The binder covers a patch made of β-strands, an adjoining loop and a helical face on a HicA-family addiction module toxin from the Terrabacteria group. The patch mixes exposed backbone, positively charged side chains and hydrophobic ones.

Target sequence: MLLTVVIQLNQLLKLSKLLYESISGKQLCKIVEQKGWVVRRITGSHHIYENPESEQILSIPVHRNQDLKIGTLKALMKIAQLSEEDLL

The binder is a nanobody (VHH) of 120 residues, numbered sequentially along the chain rather than by an antibody scheme.

Starting design: EVQLVESGGGLVQPGGSLRLSCTTSTSVSGLQETGWYRQAPGKQRELVASILSDGSKTYADSMKGRFTISRDNARNTVFLEMNNLTTEDTAVYYCNALLEATPLSSLSYWGQGTQVTVSS

The predicted pose of the binder on its target:
């Protein structure tokens, strides 16, 4: 009983983190702008960002209000040096 | 790694012309974007003009009609033709190139810059 509840709570926590951790490309654009990234251009669905403190260029796919795939969001966060706190 | 070497800067009188060159260490047609930025003392660096891999060009509004960007793929060189220069065009001009690393990121490379001074 108690062990089964702990396992179920852990599975719920993992599901909650999955839902919690995704946002749209549009929302991510606003977040990176707050961190000093500046739009350089828009090419197709991709918004291209530069930052004077970075040698990397960030390419964010924007599809209306559609959420990014989790893997895509995490890759973009790594490039932009964002933490999970920055998404709140 | 992409190396960029600028040349063609110098001192010119108002109304004069200069041609800047940027030679890349890789195929310039394979770069996602190549172009020119400038930075005047006490100002932020700003786009002047750029060429995308497909040959499409972008100019900052203030440079329209006076500046022309072009590309010579055989010599891996991008040119900036500057005409009717004024003292407000005095700046360090930088070549910039973007190389696509992934669909989500590119690498940005800068030259050392070449000084353009417009003075009587």
């Amino acid at each position: 009983m108690l062990l089964t509840v702990v396992i179920q709570l852990n599975q719920l926590l993992k599901l909650s983190k999955l839902l919690y951790e995704s946002i749209s490309g549009k929302q991510l654009c606003k977040i990176v702008e707050q961190k000093g990234w500046v739009v350089r251009r828009i090419t197709g669905s991709h918004h291209i960002y530069e930052n004077p403190e970075s040698e990397q260029i960030l390419s964010i796919p924007v599809h209306r209000n559609q959420d990014l795939k989790i893997g895509t969001l995490k890759a973009l966060m790594k490039i932009a040096q964002l933490s999970e706190e920055d998404l709140l | 790694e992409v190396q960029l070497v600028e040349s063609g800067g110098g001192l010119v009188q108002p109304g004069g012309s200069l041609r800047l060159s940027c030679t890349t260490s890789t195929s310039v047609s394979g770069l996602q974007e190549t172009g020119w930025y400038r930075q005047a003392p006490g100002k932020q660096r700003e786009l002047v003009a750029s060429i995308l891999s497909d040959g499409s060009k972008t100019y900052a509004d203030s440079m329209k009609g006076r500046f022309t960007i072009s590309r010579d793929n055989a010599r891996n060189t991008v040119f900036l033709e500057m005409n009717n220069l004024t003292t407000e065009d005095t700046a360090v001009y930088y070549c910039n190139a973007l190389l696509e690393a992934t669909p989500l990121s590119s690498l940005s490379y800068w030259g050392q810059g070449t000084q353009v001074t417009v003075s009587s």

All structures and outcomes here come from computation, and none reflects a measured affinity.

In the starting model, the binder's CDR3 runs alongside a target strand. Its Leu104, Ser106 and Ser108 make backbone hydrogen bonds with the target's Ser59, Ile57 and Glu55, respectively. Nearby, the binder's Glu33, Tyr37, Leu52, Asn96 and Leu98 gather around the target's Arg40 and Arg41. Each mutant is made from the best design so far and compared with it.

Binding after S106G and S108N, both in CDR3, is predicted to be weaker. The serines pair with the target's backbone and lie against its Ile57. In the mutant the binder sits differently: Gly106 has no lasting contact, and Asn108 hydrogen-bonds to the target's Gln56 and the backbone of Ile57. Glycine's flexibility may loosen the strand pairing, but the two effects cannot be separated. Both serines stay.

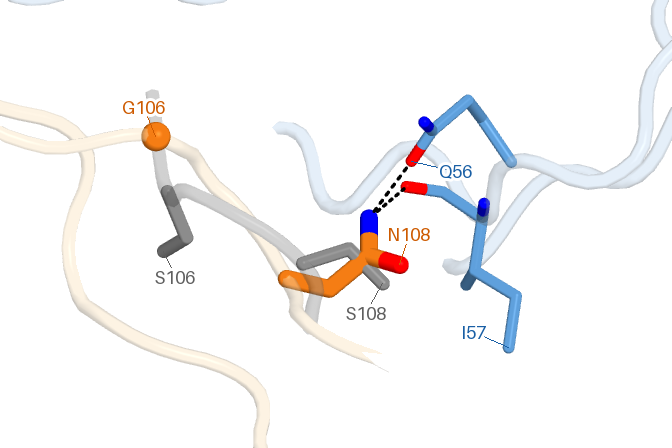
S106G and S108N near the target's Gln56 and Ile57, with the old binder laid onto the new pose, old side chains in gray, new ones in orange and target residues in blue. In every panel, a dashed line is a polar contact in that particular model; a bond that most other predictions lack is treated as absent in the text.

Upon S105R, the complex is predicted to form more readily. In CDR3, the binder's Ser105 rests against Ile79 on the target's helix. Arginine keeps that contact and also reaches the target's Gln56, lying against it and forming a hydrogen bond. A long chain with a polar tip plausibly suits a site with both a hydrophobic neighbor and an amide. S105R is carried forward.

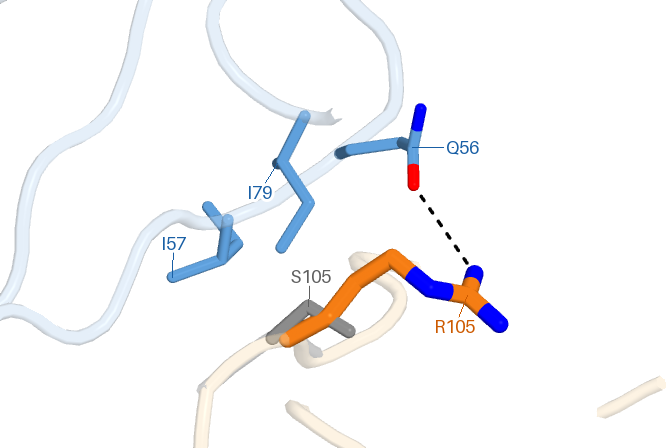
S105R with the target's Gln56, Ile57 and Ile79.

Carrying L98E and S106T, the nanobody is expected to be a far weaker binder than the best design so far. Both positions are in CDR3, where Leu98 sits against the target's Arg40 and Ile57, and Ser106 pairs with the Ile57 backbone. The mutant cannot be placed reliably on the target, so its contacts are unknown. A charge at a hydrophobic contact or a branched side chain in a snug spot could be responsible. Neither substitution is kept.

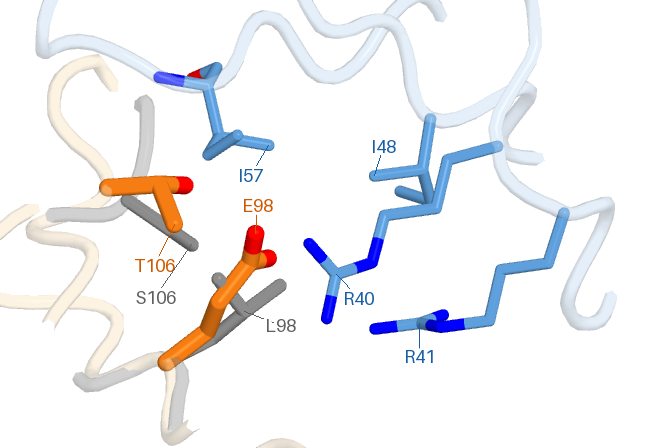
L98E and S106T, laid onto the earlier design's pose, with the target's Arg40, Arg41, Ile48 and Ile57.

With L107I in place, the modelled binder holds the target better. Leu107 in CDR3 only grazes the target's Glu55, and isoleucine grazes Ile57 as well, which hardly explains the gain. Isoleucine favors extended backbone, so it may steady the stretch that pairs with the target. L107I joins S105R in the best design so far.

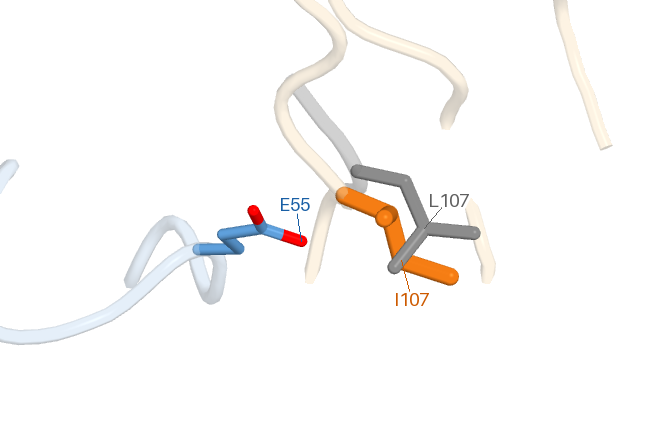
L107I beside the target's Glu55.

Predicted binding after E33R is far weaker. Glu33 in CDR1 forms salt bridges with the target's Arg40 and Arg41 and also lies against Arg41. With arginine here, no dependable binding arrangement emerges. The likely reason is that the charge reversal removes the salt bridges and brings a positive side chain up to a positive patch. Glu33 stays.

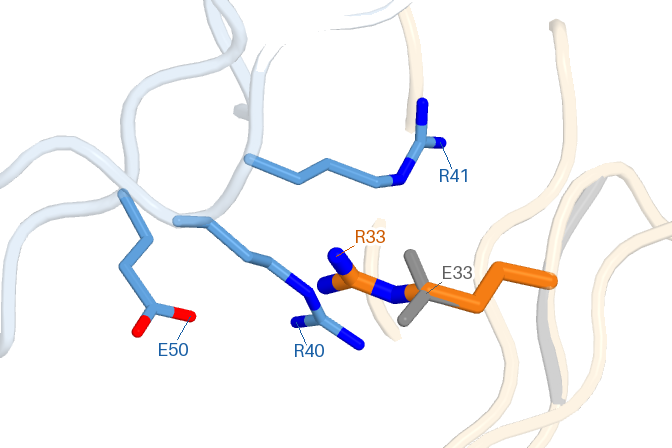
E33R, laid onto the earlier design's pose, with the target's Arg40, Arg41 and Glu50.

Upon L98V, the complex is expected to form less readily. Leucine at this CDR3 position fits against the target's Arg40 and Ile57, whereas valine only brushes them. The binder's Glu33 also loses its close packing with Arg41. Valine is hydrophobic too, but it appears too short to fill the space, and Leu98 is retained.

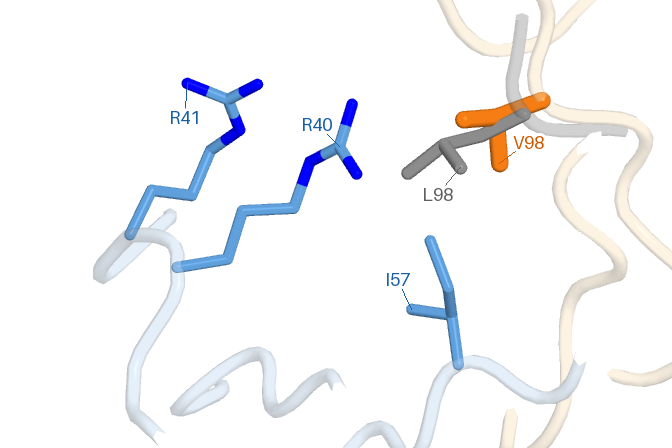
L98V with the target's Arg40, Arg41 and Ile57.

Carrying L98E alone, the design is predicted to be a much weaker binder. The Leu98 contacts with the target's Arg40 and Ile57 give way to a model with no reliable placement. A glutamate near an arginine might look attractive, but this site seems to need a nonpolar group against Ile57 and the arginine's hydrocarbon stem. L98E is thus enough to account for the earlier result with S106T, leaving the threonine's own effect unknown. Leu98 stays.

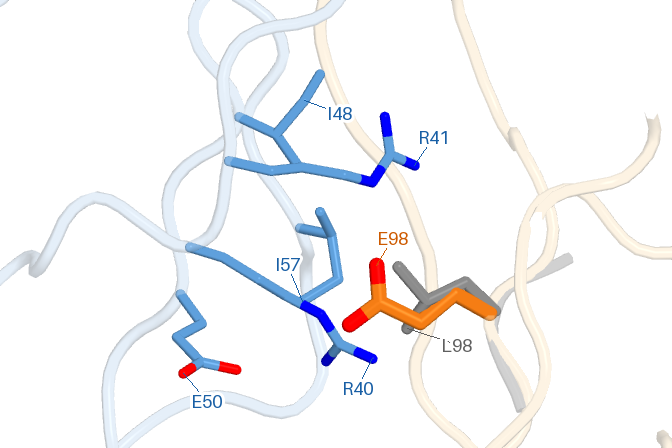
L98E, laid onto the earlier design's pose, with the target's Arg40, Arg41, Ile48, Glu50 and Ile57.

With L52E and R105I in place, computed binding is far worse. Leu52 in CDR2 leans on the target's Arg41, while the binder's Arg105 bridges Gln56 and Ile79. The mutant has no trustworthy position on the target. Isoleucine cannot make the side-chain hydrogen bond to Gln56, and glutamate replaces a nonpolar contact with a charge, so either or both could be at fault. Both are discarded.

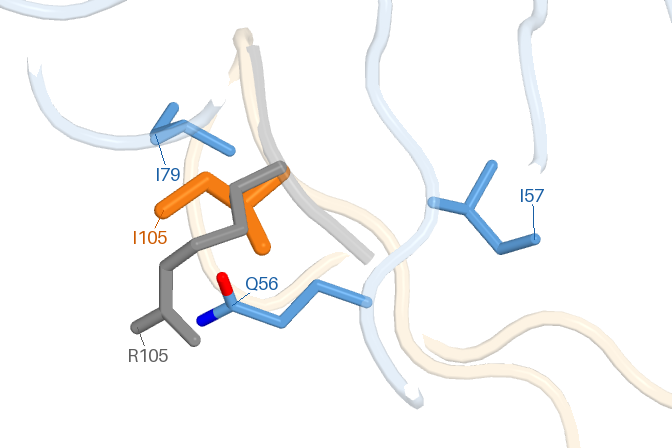
R105I with the target's Gln56, Ile57 and Ile79.

Binding after L52F is modelled as weaker. Phenylalanine lies against the target's Arg41 just as leucine does, but the binder's Glu33 no longer sits closely against that arginine. The larger ring may disturb the fit around Arg41, although the contacts change too little to be sure. Leu52 is kept.

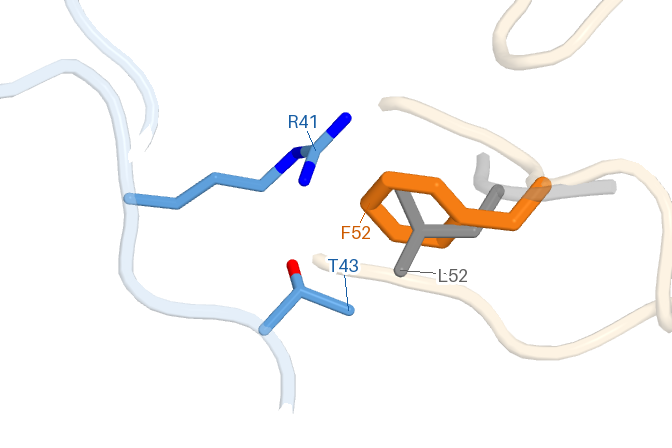
L52F with the target's Arg41 and Thr43.

Upon Q32E and A101V, the predicted complex forms more readily. Gln32 in CDR1 makes only glancing contact with the target's Arg41, whereas Glu32 forms a salt bridge with it. Position 101 in CDR3 has no persistent target contact as either alanine or valine. The added charge pairing is a plausible explanation, but neither substitution is tested alone. Both are carried forward.

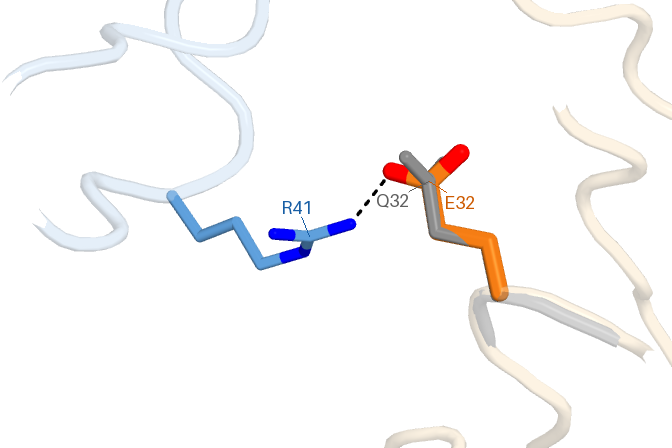
Q32E beside the target's Arg41.

Carrying R105Y and S106T, the nanobody is expected to bind far more weakly than the best design so far. Beforehand, Arg105 hydrogen-bonds to the target's Gln56 and touches Ile79, and Ser106 pairs with Ile57. Afterward, the binder's placement is too uncertain to read contacts from. A rigid ring may not match arginine's reach, and threonine may crowd the strand pairing, but their shares are unknown. Neither is kept.

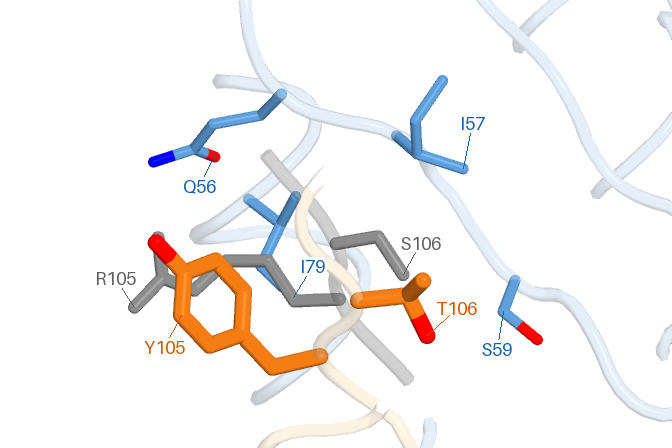
R105Y and S106T with the target's Gln56, Ile57, Ser59 and Ile79.

With K57T in place, the binder is predicted to bind about the same. This is the binder's Lys57 in CDR2, distinct from the target's Ile57. Neither lysine nor threonine makes a sustained contact with the target, which fits the lack of effect. The substitution is not carried forward.

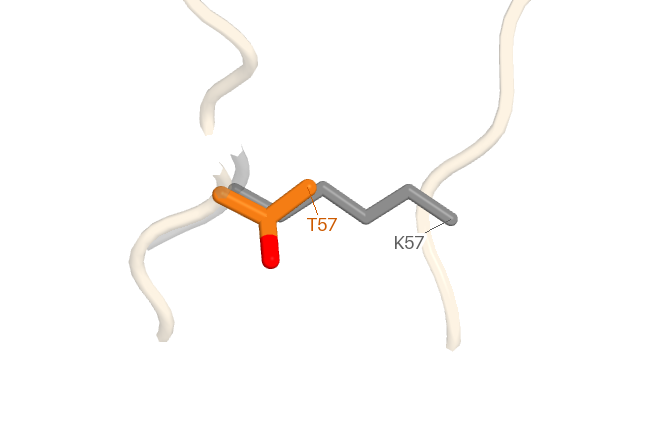
K57T, with no target residue close enough to be drawn.

Computed binding after K57T and E100R together is also about the same. The binder's position 57 again stays clear of the target. Glu100 in CDR3 has no regular contact, while Arg100 brings a like charge close to the target's Arg41, and the binder's Glu33 loses its close packing there. Both changes look unfavorable, so the contacts do not explain the outcome; a flexible arginine at the rim may simply cost little. The best design so far is unchanged.

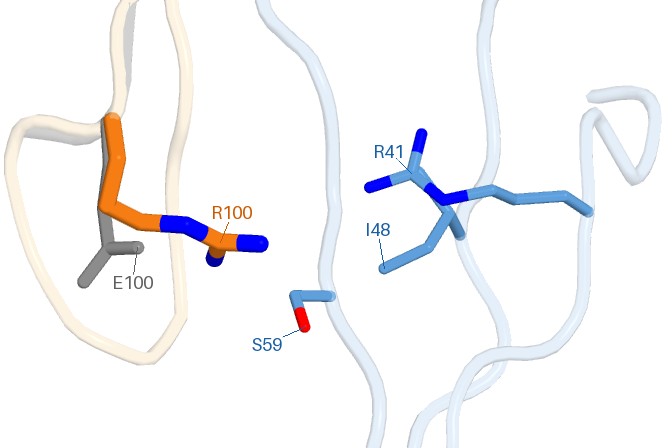
E100R with the target's Arg41, Ile48 and Ser59.

Upon R105S and S108N, the complex is predicted to form less readily. Serine at 105 still touches the target's Ile79 but loses the hydrogen bond to Gln56. Asn108 keeps the backbone bond to Glu55 and the contact with Ile57 that serine makes. Undoing the earlier S105R gain is the simplest explanation, though the asparagine may contribute. Arg105 and Ser108 stay.

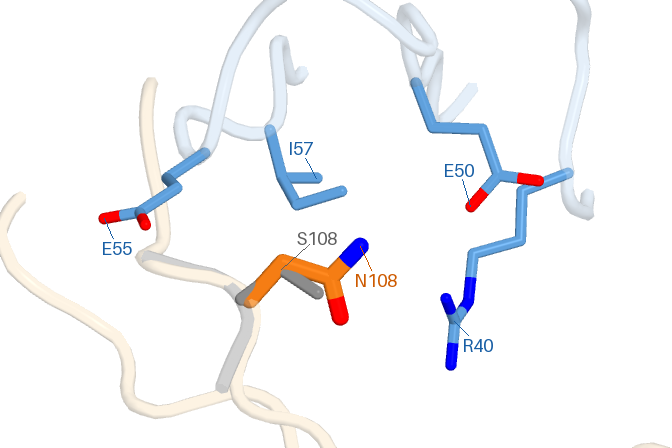
S108N with the target's Arg40, Glu50, Glu55 and Ile57.

Carrying P103F and L104F in CDR3, the design is expected to be a weaker binder. The backbone of Pro103 hydrogen-bonds to the target's Ser59, whereas Phe103 only skims His46 and Ser59. Phe104 preserves the leucine's backbone bond to Ser59 and its contacts with Pro61, Thr72 and Leu76. Losing the proline's hydrogen bond and rigidity may matter, but a poorer fit of the ring at 104 cannot be excluded. Both are dropped.

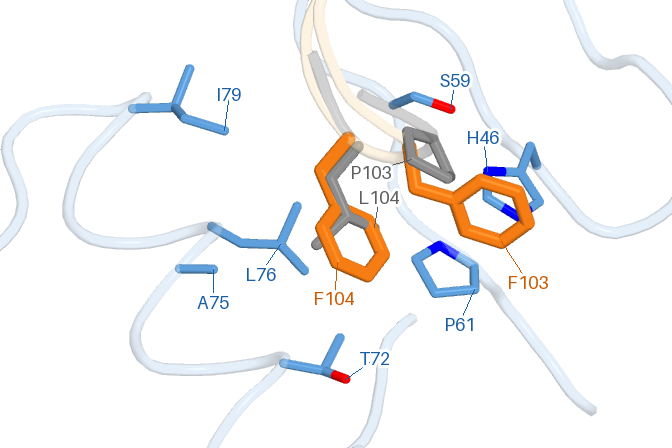
P103F and L104F with the target's His46, Ser59, Pro61, Thr72, Ala75, Leu76 and Ile79.

With S106I in place, the modelled binder binds far worse. Isoleucine keeps the serine's backbone bond and side-chain contact with the target's Ile57 and adds contact with Ile48, so the contacts alone do not explain the loss. The branched side chain may be too bulky for the site. That would agree with the poor results for both S106T mutants, although those, like the S106G mutant, carry another substitution. Ser106 stays.

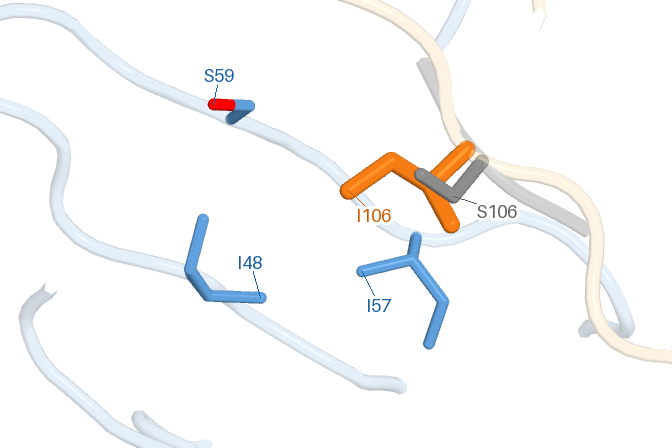
S106I with the target's Ile48, Ile57 and Ser59.

The best design overall carries Q32E, A101V, S105R and L107I. It is predicted to bind far better than the starting design, and its interface is modelled with confidence.

Final design: EVQLVESGGGLVQPGGSLRLSCTTSTSVSGLEETGWYRQAPGKQRELVASILSDGSKTYADSMKGRFTISRDNARNTVFLEMNNLTTEDTAVYYCNALLEVTPLRSISYWGQGTQVTVSS

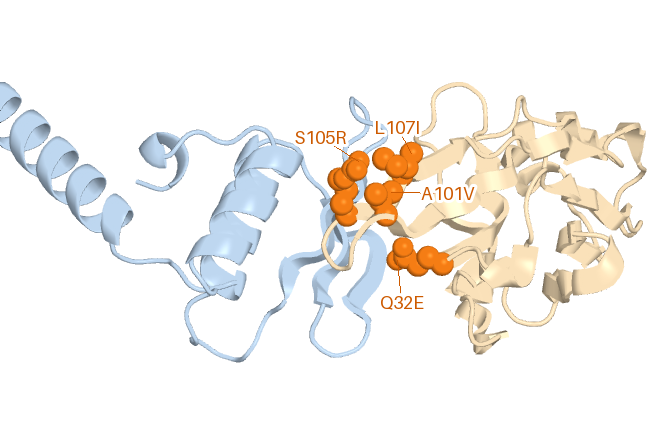
The whole final complex, with the target in pale blue, the binder in pale orange and the side chains that differ from the start as orange spheres.

Against this target, the predictions favor a CDR3 that pairs its backbone with the target's Glu55, Ile57 and Ser59. Along that stretch they favor a small serine at 106, a long, hydrogen-bonding arginine at 105 to span Gln56 and Ile79, and isoleucine at 107. Leu104 covers the target's Pro61, Thr72 and Leu76, and no mutant that replaces it, Pro103 or Ser108 does better, though none is changed alone.

At the target's Arg40 and Arg41, the predictions favor negative charge on the binder at 33, and probably at 32, alongside the hydrogen bonds from Tyr37 and Asn96, which are never varied. The binder's positions 52 and 98 do best with leucine, whose size and nonpolar surface appear to suit the arginine stems and, at 98, the target's Ile57. The binder's positions 57 and 100 tolerate the substitutions tried. The changes to avoid are a positive charge at 33, an acidic or shorter side chain at 98, an aromatic ring at 52 and branched bulk at 106.